The target was isoform 2 of matrix metalloproteinase-19 from placental mammals, and the starting design was a 64-residue minibinder. Every structure and binding outcome described here was computed, and none was measured.

Target sequence: MGVTWDFSMSNGGPRGKTYAFKGDYVWTVSDSGPGPLFRVSALWEGLPGNLDAAVYSPRTQWIHFFKGDKVWRYINFKMSPGFPKKLNRVEPNLDAALYWPLNQKVFLFKGSGYWQWDELARTDFSSYPKPIKGLFTGVPNQPSAAMSWQDGRVYFFKGKVYWRLNQQLRVEKGYPRNISHNWMHCRPRTIDTTPSGGNTTPSGTGITLDTTLSATETTFEY

Starting binder sequence: MIAVTFEEYNKKGNYKLKLYLADNKKEADKIEKKLKKKGKKNIFQFEVDPDAFDEDDYKLFRVR

Predicted starting complex, target first:
């Protein structure tokens, strides 16, 4: 049986690691196999379990977590002041989130559509949602997770399978593939109740973005 | 609208996708020719929905 992901945070999360989330639990993923299983609240104090989506932005170093109509923002493991905030400007109950390095925006997915969110601006969402198929050919509706992996490729996950985009923004031939067969060293032994052992390595390599914007305090409405 | 993509390698050997947008095949071919002169490899052209991107994305992805 394969592993199912509810969502994942992209590479470069706390301590440079990729985190996978399911229910109340989180673990790191790497080429060396899954890390130990922790309760989400044990690592991110104040964060509920059963998150809808998570995303790390190397542009801002912010981690955003989404559940229902709420959003939490963290830097590493510390919640930013004033969070959680109400998610008003996009649909609640997002399916997945992805930082897309090409335009340095966060994609928020729901159903068959997406929003592109510029974290450092008040994004105009009047033309959204836009259809996933209009940009990412062959990607399923309602993905449960999305990430940019350490190989520089973008991955989508749903159920027991995953898809990889090629450089034409299309799903590669030979996809979908089983998560368990192709991500075995990233799968925990058990997800629901018991911590699994394993070594973790920092996941993800990113482009060093030369736009180190000072994270000036702003009160953006989400 | 036509996207022109190529891959770059960072110092760790990981791939980084680059993307340019062109209004038509003639512009796309011109972009590809410039990239080939700069030694870029694995260059592809493909059509994209012009409504898939925001205005600031067009500014970001246009050849200057």
């Amino acid at each position: 049986m394969g592993v199912t992901w509810d969502f994942s945070m992209s590479n470069g999360g706390p301590r440079g690691k990729t985190y996978a989330f399911k229910g109340d639990y989180v673990w790191t993923v790497s080429d060396s196999g899954p890390g130990p299983l922790f309760r989400v609240s044990a690592l991110w104090e104040g964060l509920p379990g059963n998150l809808d989506a998570a995303v790390y932005s190397p542009r801002t170093q912010w981690i955003h977590f989404f559940k229902g109509d709420k959003v939490w923002r963290y830097i590493n493991f510390k919640m930013s002041p004033g969070f959680p905030k109400k998610l008003n400007r996009v649909e609640p109950n997002l399916d997945a989130a992805l930082y897309w390095p090409l335009n340095q925006k966060v994609f928020l997915f729901k159903g068959s559509g997406y929003w592109q969110w510029d974290e450092l601006a008040r994004t105009d969402f009047s033309s959204y949602p836009k259809p996933i198929k209009g940009l990412f050919t062959g990607v399923p509706n309602q993905p449960s997770a999305a990430m940019s992996w350490q190989d520089g490729r973008v991955y989508f996950f749903k159920g027991k399978v995953y898809w990889r985009l090629n450089q034409q923004l299309r799903v590669e031939k030979g996809y979908p593939r089983n998560i368990s067969h192709n991500w075995m060293h990233c799968r925990p032994r058990t997800i629901d109740t018991t911590p699994s052992g394993g070594n973790t390595t920092p996941s993800g390599t990113g482009i060093t973005l030369d736009t180190t914007l000072s994270a000036t305090e702003t009160t953006f409405e989400y | 609208m036509i996207a022109v993509t190529f891959e770059e390698y960072n110092k760790k050997g990981n791939y980084k996708l680059k993307l340019y947008l062109a209004d038509n095949k003639k512009e796309a071919d011109k972009i590809e020719k410039k990239l080939k002169k700069k030694g870029k490899k694995n260059i592809f052209q493909f059509e994209v929905d012009p409504d898939a991107f925001d205005e600031d994305d067009y500014k970001l992805f246009r050849v200057r």

The binder met the target with its three-stranded sheet and with the loop and helix that follow it. On the sheet side, binder residues T5, E7, L17, N42 and F44 gathered around target Q167, F44 and F46 lay against Q168, and L17 and L19 covered L102. In the loop, binder A52 and F53 rested on target L135. Next came an acidic stretch, in which binder D54, D56 and D57 each formed a salt bridge with target K105. Further along the second helix, binder L60 and F61 leaned on target N103, with F61 also reaching L102.

## Variant 1: N42D and Y58K

Binder N42, in the loop before the third strand, hydrogen-bonded to target Q167 through its backbone. Y58, in the second helix, had no lasting contact with the target. Of the two, the starting design and this variant, the better predicted binder was the variant.

D42 kept the backbone bond, and K58 stayed clear of the target. Elsewhere, binder D57 gained a hydrogen bond to target Q116, while L17 lost target L102, A52 lost Q116 and F53 lost W100. That exchange does not obviously explain the gain, and neither substitution can be credited alone. Both were carried forward, making this variant the current lead.

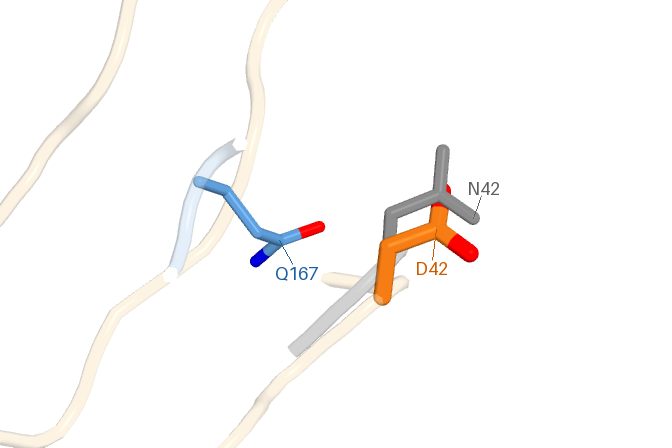
N42D near target Q167, with the old side chain in gray, the new one in orange and target residues in blue. Each close-up shows one of several predicted models, with close polar atoms joined by dashes; the text counts only contacts that most of the models share.

## Variant 2: L19M

L19, on the binder's second strand, lay against target L102. Carrying L19M, the binder was predicted to attach about as firmly as the current lead.

Methionine kept L102 and also reached target L169. Its longer, more flexible side chain apparently suited this hydrophobic patch no better than leucine did, so L19 stayed.

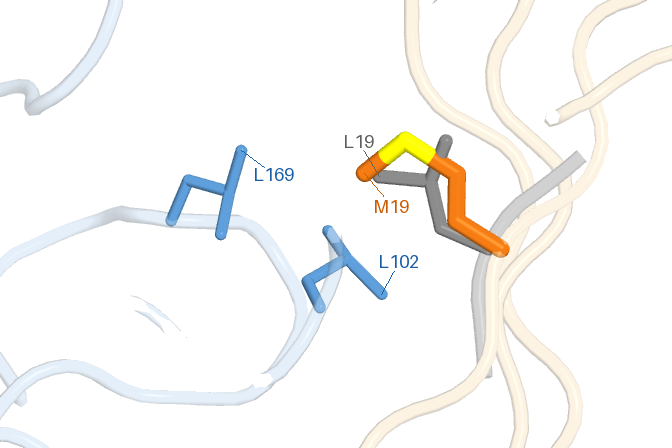
L19M with target L102 and L169.

## Variant 3: D57T and F61R

Both substitutions fell in the binder's second helix. D57 hydrogen-bonded to target N103 and Q116 and paired with K105, while F61 rested on L102 and N103. The predicted consequence was much weaker binding.

The binder shifted on the target. T57 kept only the bond to N103, and R61 merely grazed L102. Binder D54 also lost its bond to target Y128, and L60 came away from N103. Removing a negative charge beside K105 and putting a positive one against a leucine could each have hurt. Neither was kept.

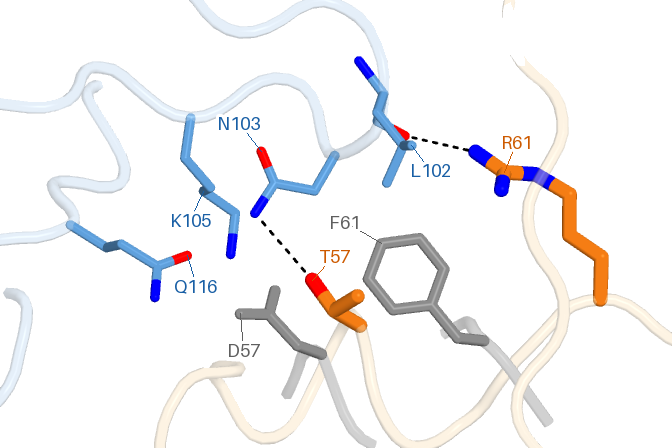
D57T and F61R with target L102, N103, K105 and Q116.

## Variant 4: L17N and F44L

L17, on the binder's second strand, touched target Q167, and F44, on the third, touched Q167 and Q168. Between this variant and the current lead, the prediction favored the lead.

Both new residues kept those contacts, but binder T5 lost its hydrogen bond to the Q167 backbone and D56 lost its salt bridge to target K105. Asparagine is polar and a poor strand former, so it may have unsettled the sheet, although its effect was not separated from that of F44L. The pair was dropped.

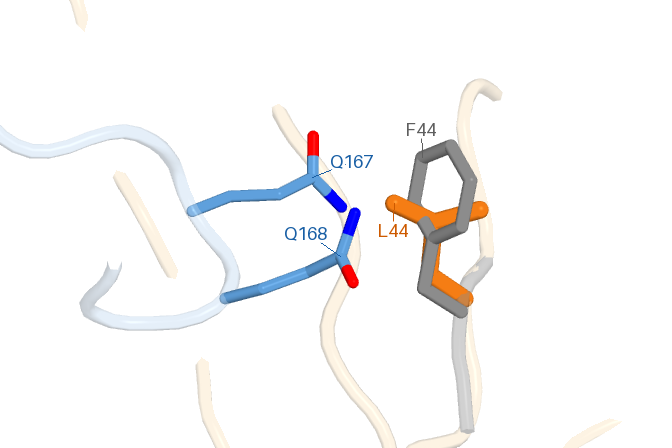
F44L with target Q167 and Q168.

## Variant 5: E7H and D56E

E7, on the binder's first strand, lay against target Q167. Binder D56 paired with target K105 while sitting near the like charge of D118. With these substitutions, the binder was expected to hold on less firmly than the current lead.

H7 and E56 reproduced the old contacts, including the unfavorable approach to D118. The differences arose elsewhere: binder Y15 made new contacts with target D151 and R153, but N14 lost Q150 and D151, and T5 lost the Q167 backbone. Those losses may have outweighed the gains. The lead was unchanged.

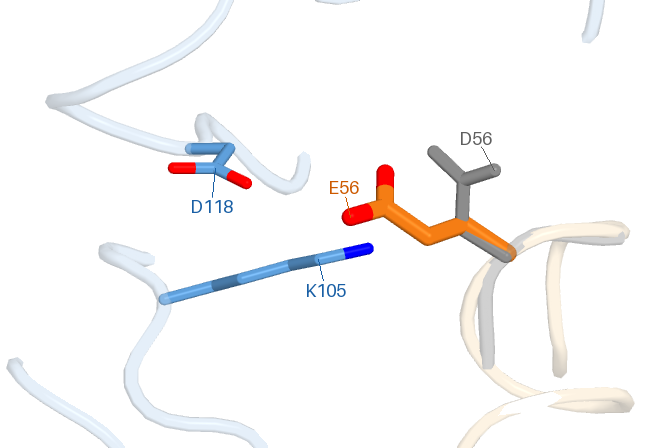
D56E with target K105 and D118, the old binder superposed on the new pose.

## Variant 6: L17N and F44H

Binder L17 and F44, both neighbors of target Q167, were changed again, this time with histidine facing Q167 and Q168 from position 44. Predicted binding fell sharply relative to the current lead.

The variant could not be placed reliably on the target, so no new contacts could be read. It differed from variant 4 only at position 44, which suggests that, alongside N17 at least, a polar ring suited that spot less well than a hydrophobic leucine. Neither substitution went forward.

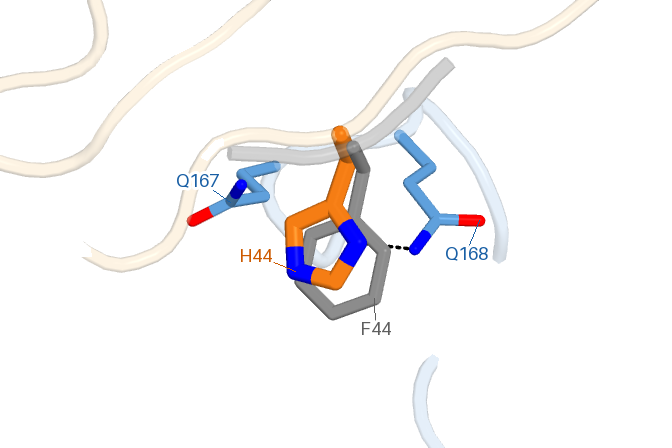
F44H with target Q167 and Q168.

## Variant 7: F44I and F46H

These phenylalanines were neighbors on the binder's third strand, F44 against target Q167 and Q168, and F46 against Q168. Of the variant and the current lead, the lead was the stronger predicted binder.

I44 kept both contacts, and H46 stayed on Q168 and added a hydrogen bond to its backbone. Binder T5 traded its bond to the Q167 backbone for one made through its own backbone. The contacts give no clear reason for the decline, though a new hydrogen bond may not repay the cost of burying a polar ring. Both were discarded.

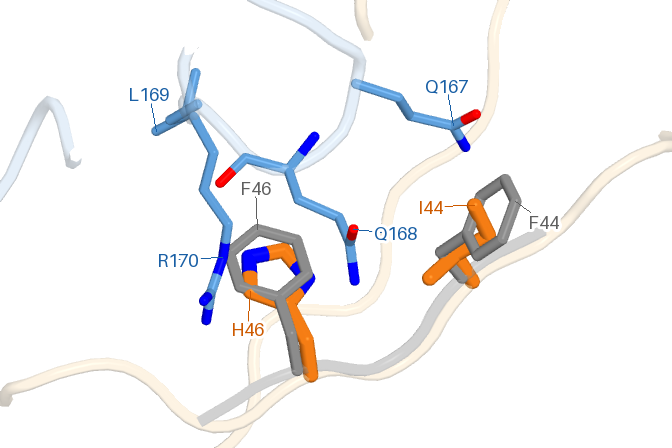
F44I and F46H with target Q167, Q168, L169 and R170.

## Variant 8: F6I and L17I

F6, on the binder's first strand, only brushed target Q167, whereas L17 lay against it. Carrying both isoleucines, the binder was predicted to attach with roughly equal firmness.

I6 made no lasting target contact, and I17 touched L102 as well as Q167. Binder Y15 gained a hydrogen bond to the Q167 backbone, while T5 and D42 each lost a bond to that residue. Isoleucine is hydrophobic and comfortable in strands, which probably explains the tolerance. The current lead stood.

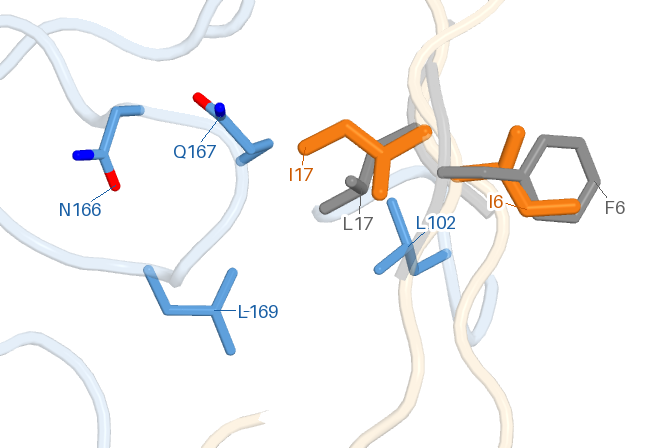
L17I and F6I with target L102, N166, Q167 and L169.

## Variant 9: Y15S and D54Y

Y15, on the binder's second strand, made a backbone-to-backbone hydrogen bond with target D151 and lay against R153. D54, in the binder's loop, paired with target K105 and hydrogen-bonded to Y128. The modelled effect on binding was a large loss.

No dependable bound arrangement emerged. Serine could in principle keep the backbone bond but offers little surface to R153, and tyrosine cannot form a salt bridge with K105. Either could have been responsible, and neither was retained.

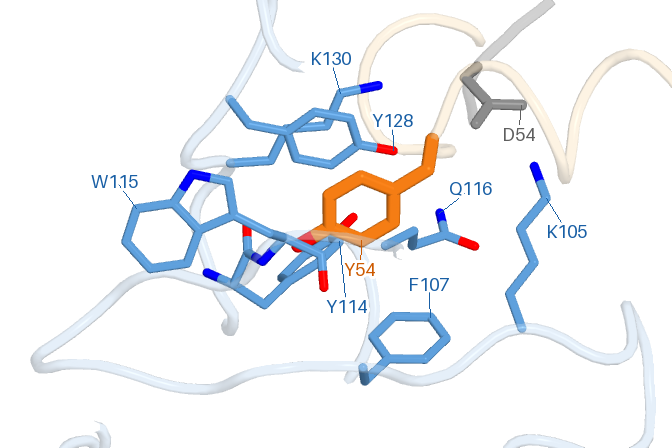
D54Y with target residues including K105, Y128 and K130, the variant superposed on the earlier design's pose.

## Variant 10: Y15S and D54K

Serine again replaced binder Y15 beside target D151 and R153, and lysine now replaced D54, the partner of target K105 and Y128. Of the two designs, the current lead was by far the better predicted binder.

The placement was again too uncertain to interpret. A lysine here would probably be repelled by target K105 and nearby K130. Since this variant and the previous one shared Y15S, however, position 54 was never shown to be the cause. Both substitutions were dropped.

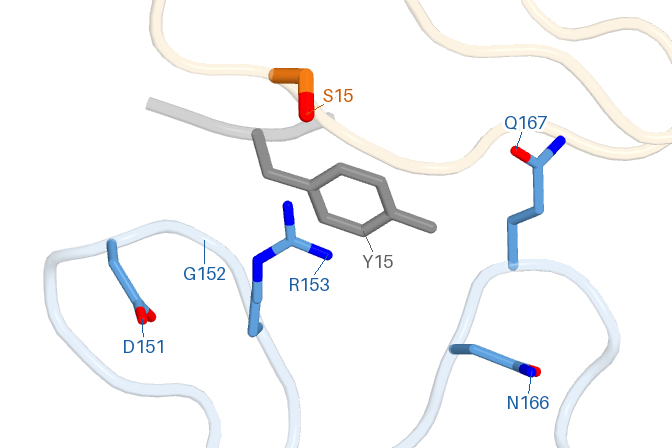
Y15S with target D151, G152, R153, N166 and Q167, the variant superposed on the earlier design's pose.

## Variant 11: D51E

D51, in the binder's loop, hydrogen-bonded to target K130 through its backbone. With D51E, the binder was expected to attach about as well as the current lead.

E51 made the same bond. A slightly longer side chain of the same charge presumably mattered little where the main chain supplied the contact. D51 was kept.

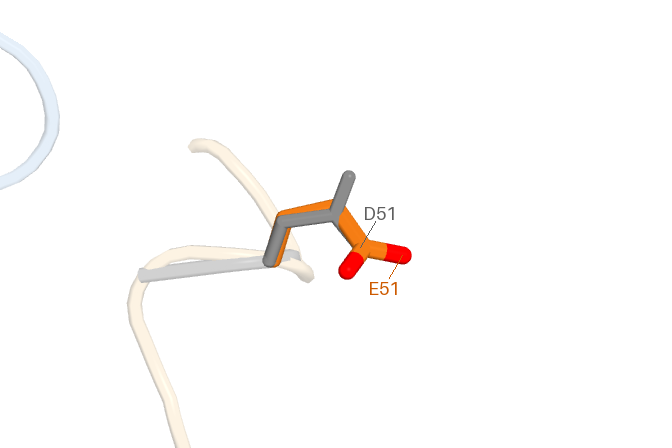
D51E, with no target residue near enough to be drawn.

## Variant 12: K18R and F46I

K18, on the binder's second strand, only skimmed target L102, and F46 lay against Q168. Together these substitutions made predicted binding far worse.

The variant found no trustworthy position on the target. K18R is a conservative change at a marginal contact, so I would suspect the loss of the broad phenyl ring at 46. That would fit variant 7, although F46 was never changed alone. The current lead was retained.

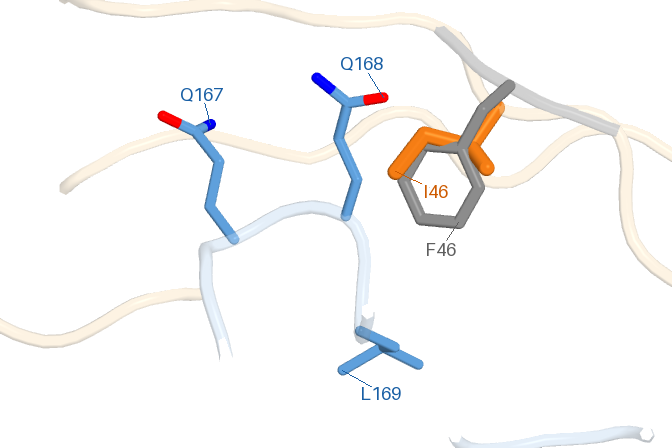
F46I with target Q167, Q168 and L169, the variant superposed on the earlier design's pose.

## Variant 13: A52M and D56F

A52, in the binder's loop, touched target L135 and hydrogen-bonded to Y114 through its backbone. Binder D56 paired with target K105, close to D118. Against the current lead, this variant was the weaker predicted binder.

The binder moved. M52 reached target W100 as well as L135, and its backbone now bonded to Q116. F56 made only glancing contacts, with target R59, N103, Q104 and K105. Binder F53 left L135, D54 lost its bond to Y128, and D57 lost its bond to N103. Extra bulk at 52, the missing salt bridge at 56, or both may have dislodged this segment. Neither was adopted.

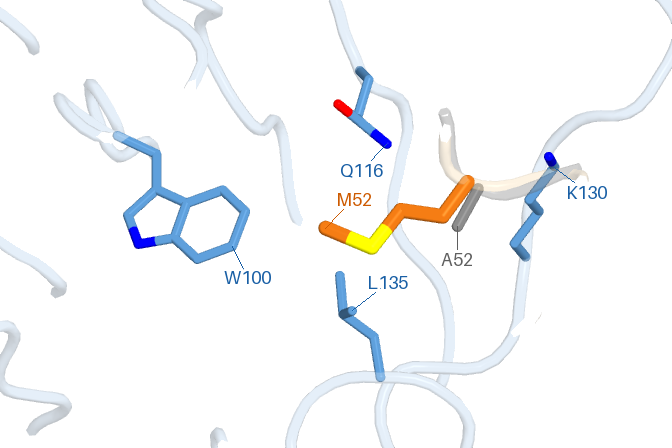
A52M with target W100, Q116, K130 and L135, the old binder superposed on the new pose.

## Variant 14: F44V

Binder F44, lying against target Q167 and Q168, was now changed alone. Carrying F44V, the binder was predicted to attach more firmly than the current lead.

V44 touched the same residues, so the contacts do not explain the gain. A compact, hydrophobic strand former may simply have fitted more easily. Leucine, histidine and isoleucine had each arrived here with a second substitution, so those results did not show that the ring was needed. F44V was carried into the current lead.

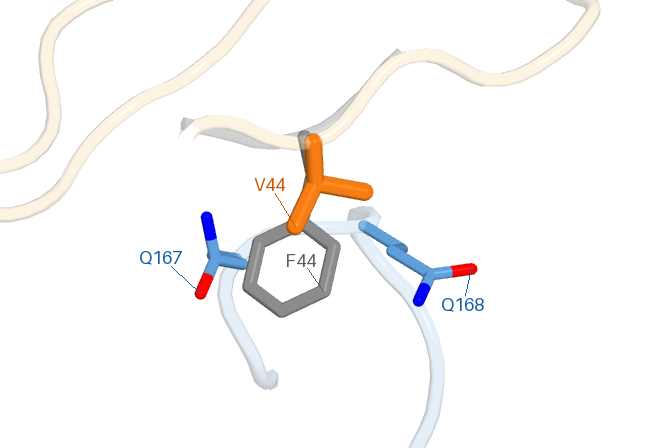
F44V with target Q167 and Q168.

## Variant 15: D42N and E55K

Binder D42, whose backbone bonded to target Q167, went back to asparagine. E55, in the second helix, had no persistent target contact. The predicted result was better binding than the current lead's.

N42 kept the backbone bond, K55 stayed off the target, and binder L17 regained target L102. Lysine might have eased charge crowding among binder D54, D56 and D57, but its effect was not separated from the reversion. Both substitutions went forward into the current lead.

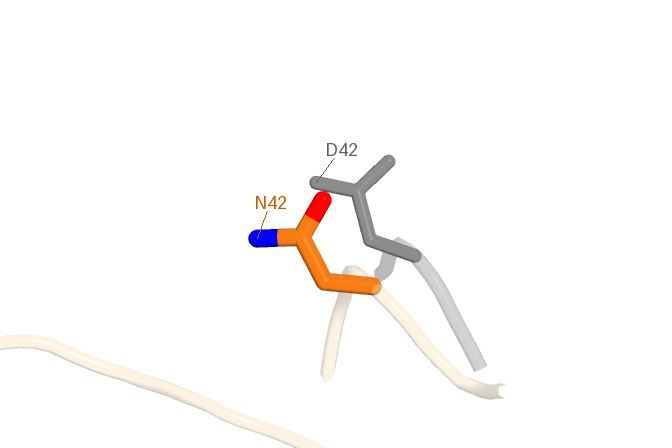
D42N, with no target residue within drawing distance.

## Variant 16: T5Q and F53H

T5, on the binder's first strand, hydrogen-bonded to target Q167, including its backbone. F53, in the loop, rested on target L135. Of this variant and the current lead, the lead was predicted to bind far better.

No convincing complex was obtained. Glutamine may be too long to reproduce threonine's close bonds, and histidine is a more polar partner for a leucine than phenylalanine is. Their effects could not be told apart, and both were left behind.

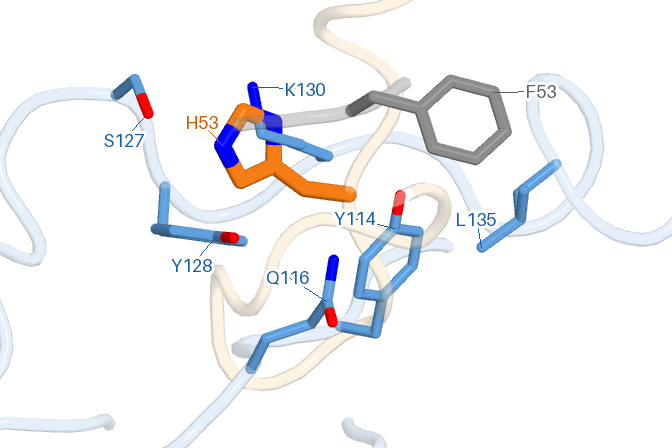
F53H with target residues including Y114, Y128 and L135, the variant superposed on the earlier design's pose.

## Variant 17: N42L

Binder N42 hydrogen-bonded to target Q167 through its backbone. Carrying N42L, the binder was expected to attach much less firmly than the current lead.

L42 kept that bond, yet the binder shifted and D57 lost its hydrogen bond to target Q116. Asparagine and aspartate, both tolerated here, readily adopt turn conformations that leucine disfavors, so this side chain may have mattered by shaping the loop. N42 stayed.

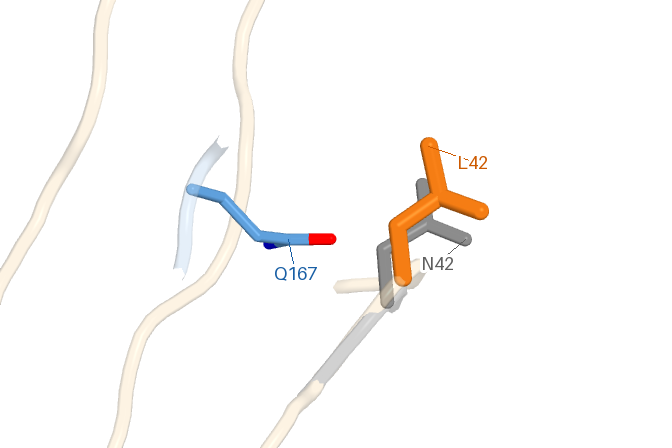
N42L beside target Q167.

## The resulting design

The best design overall was variant 15, which differed from the start by F44V, E55K and Y58K. It was predicted to bind far better than the starting design, and its interface was modelled with confidence.

Final binder sequence: MIAVTFEEYNKKGNYKLKLYLADNKKEADKIEKKLKKKGKKNIVQFEVDPDAFDKDDKKLFRVR

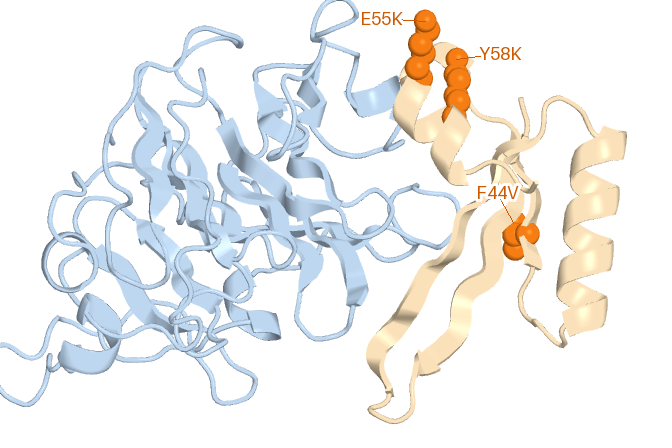
The whole final complex, with the target in pale blue, the binder in pale orange and the side chains that differ from the start as orange spheres.

The predictions favored a binder whose sheet surrounded target Q167 and Q168, with threonine at 5 for hydrogen bonding, valine at 44, phenylalanine at 46, and asparagine or aspartate at 42. Near target L102 they favored hydrophobic side chains, accepting leucine or isoleucine at 17 and leucine or methionine at 19, with phenylalanine retained at 61. Binder N14, Y15 and Y9 held the neighboring target stretch from Q150 to R153.

On the other side, they favored aspartates at binder 54, 56 and 57 around target K105, and a small A52 beside an aromatic F53 against target L135. Position 51 accepted either acid, and lysines suited 55 and 58, away from the target.

The changes to avoid, on these predictions, were leucine at 42, loss of the acids facing K105, and polar replacements for the hydrophobic contacts or for Y15. Only the first of these was tested alone, so the others remain inferences from paired substitutions.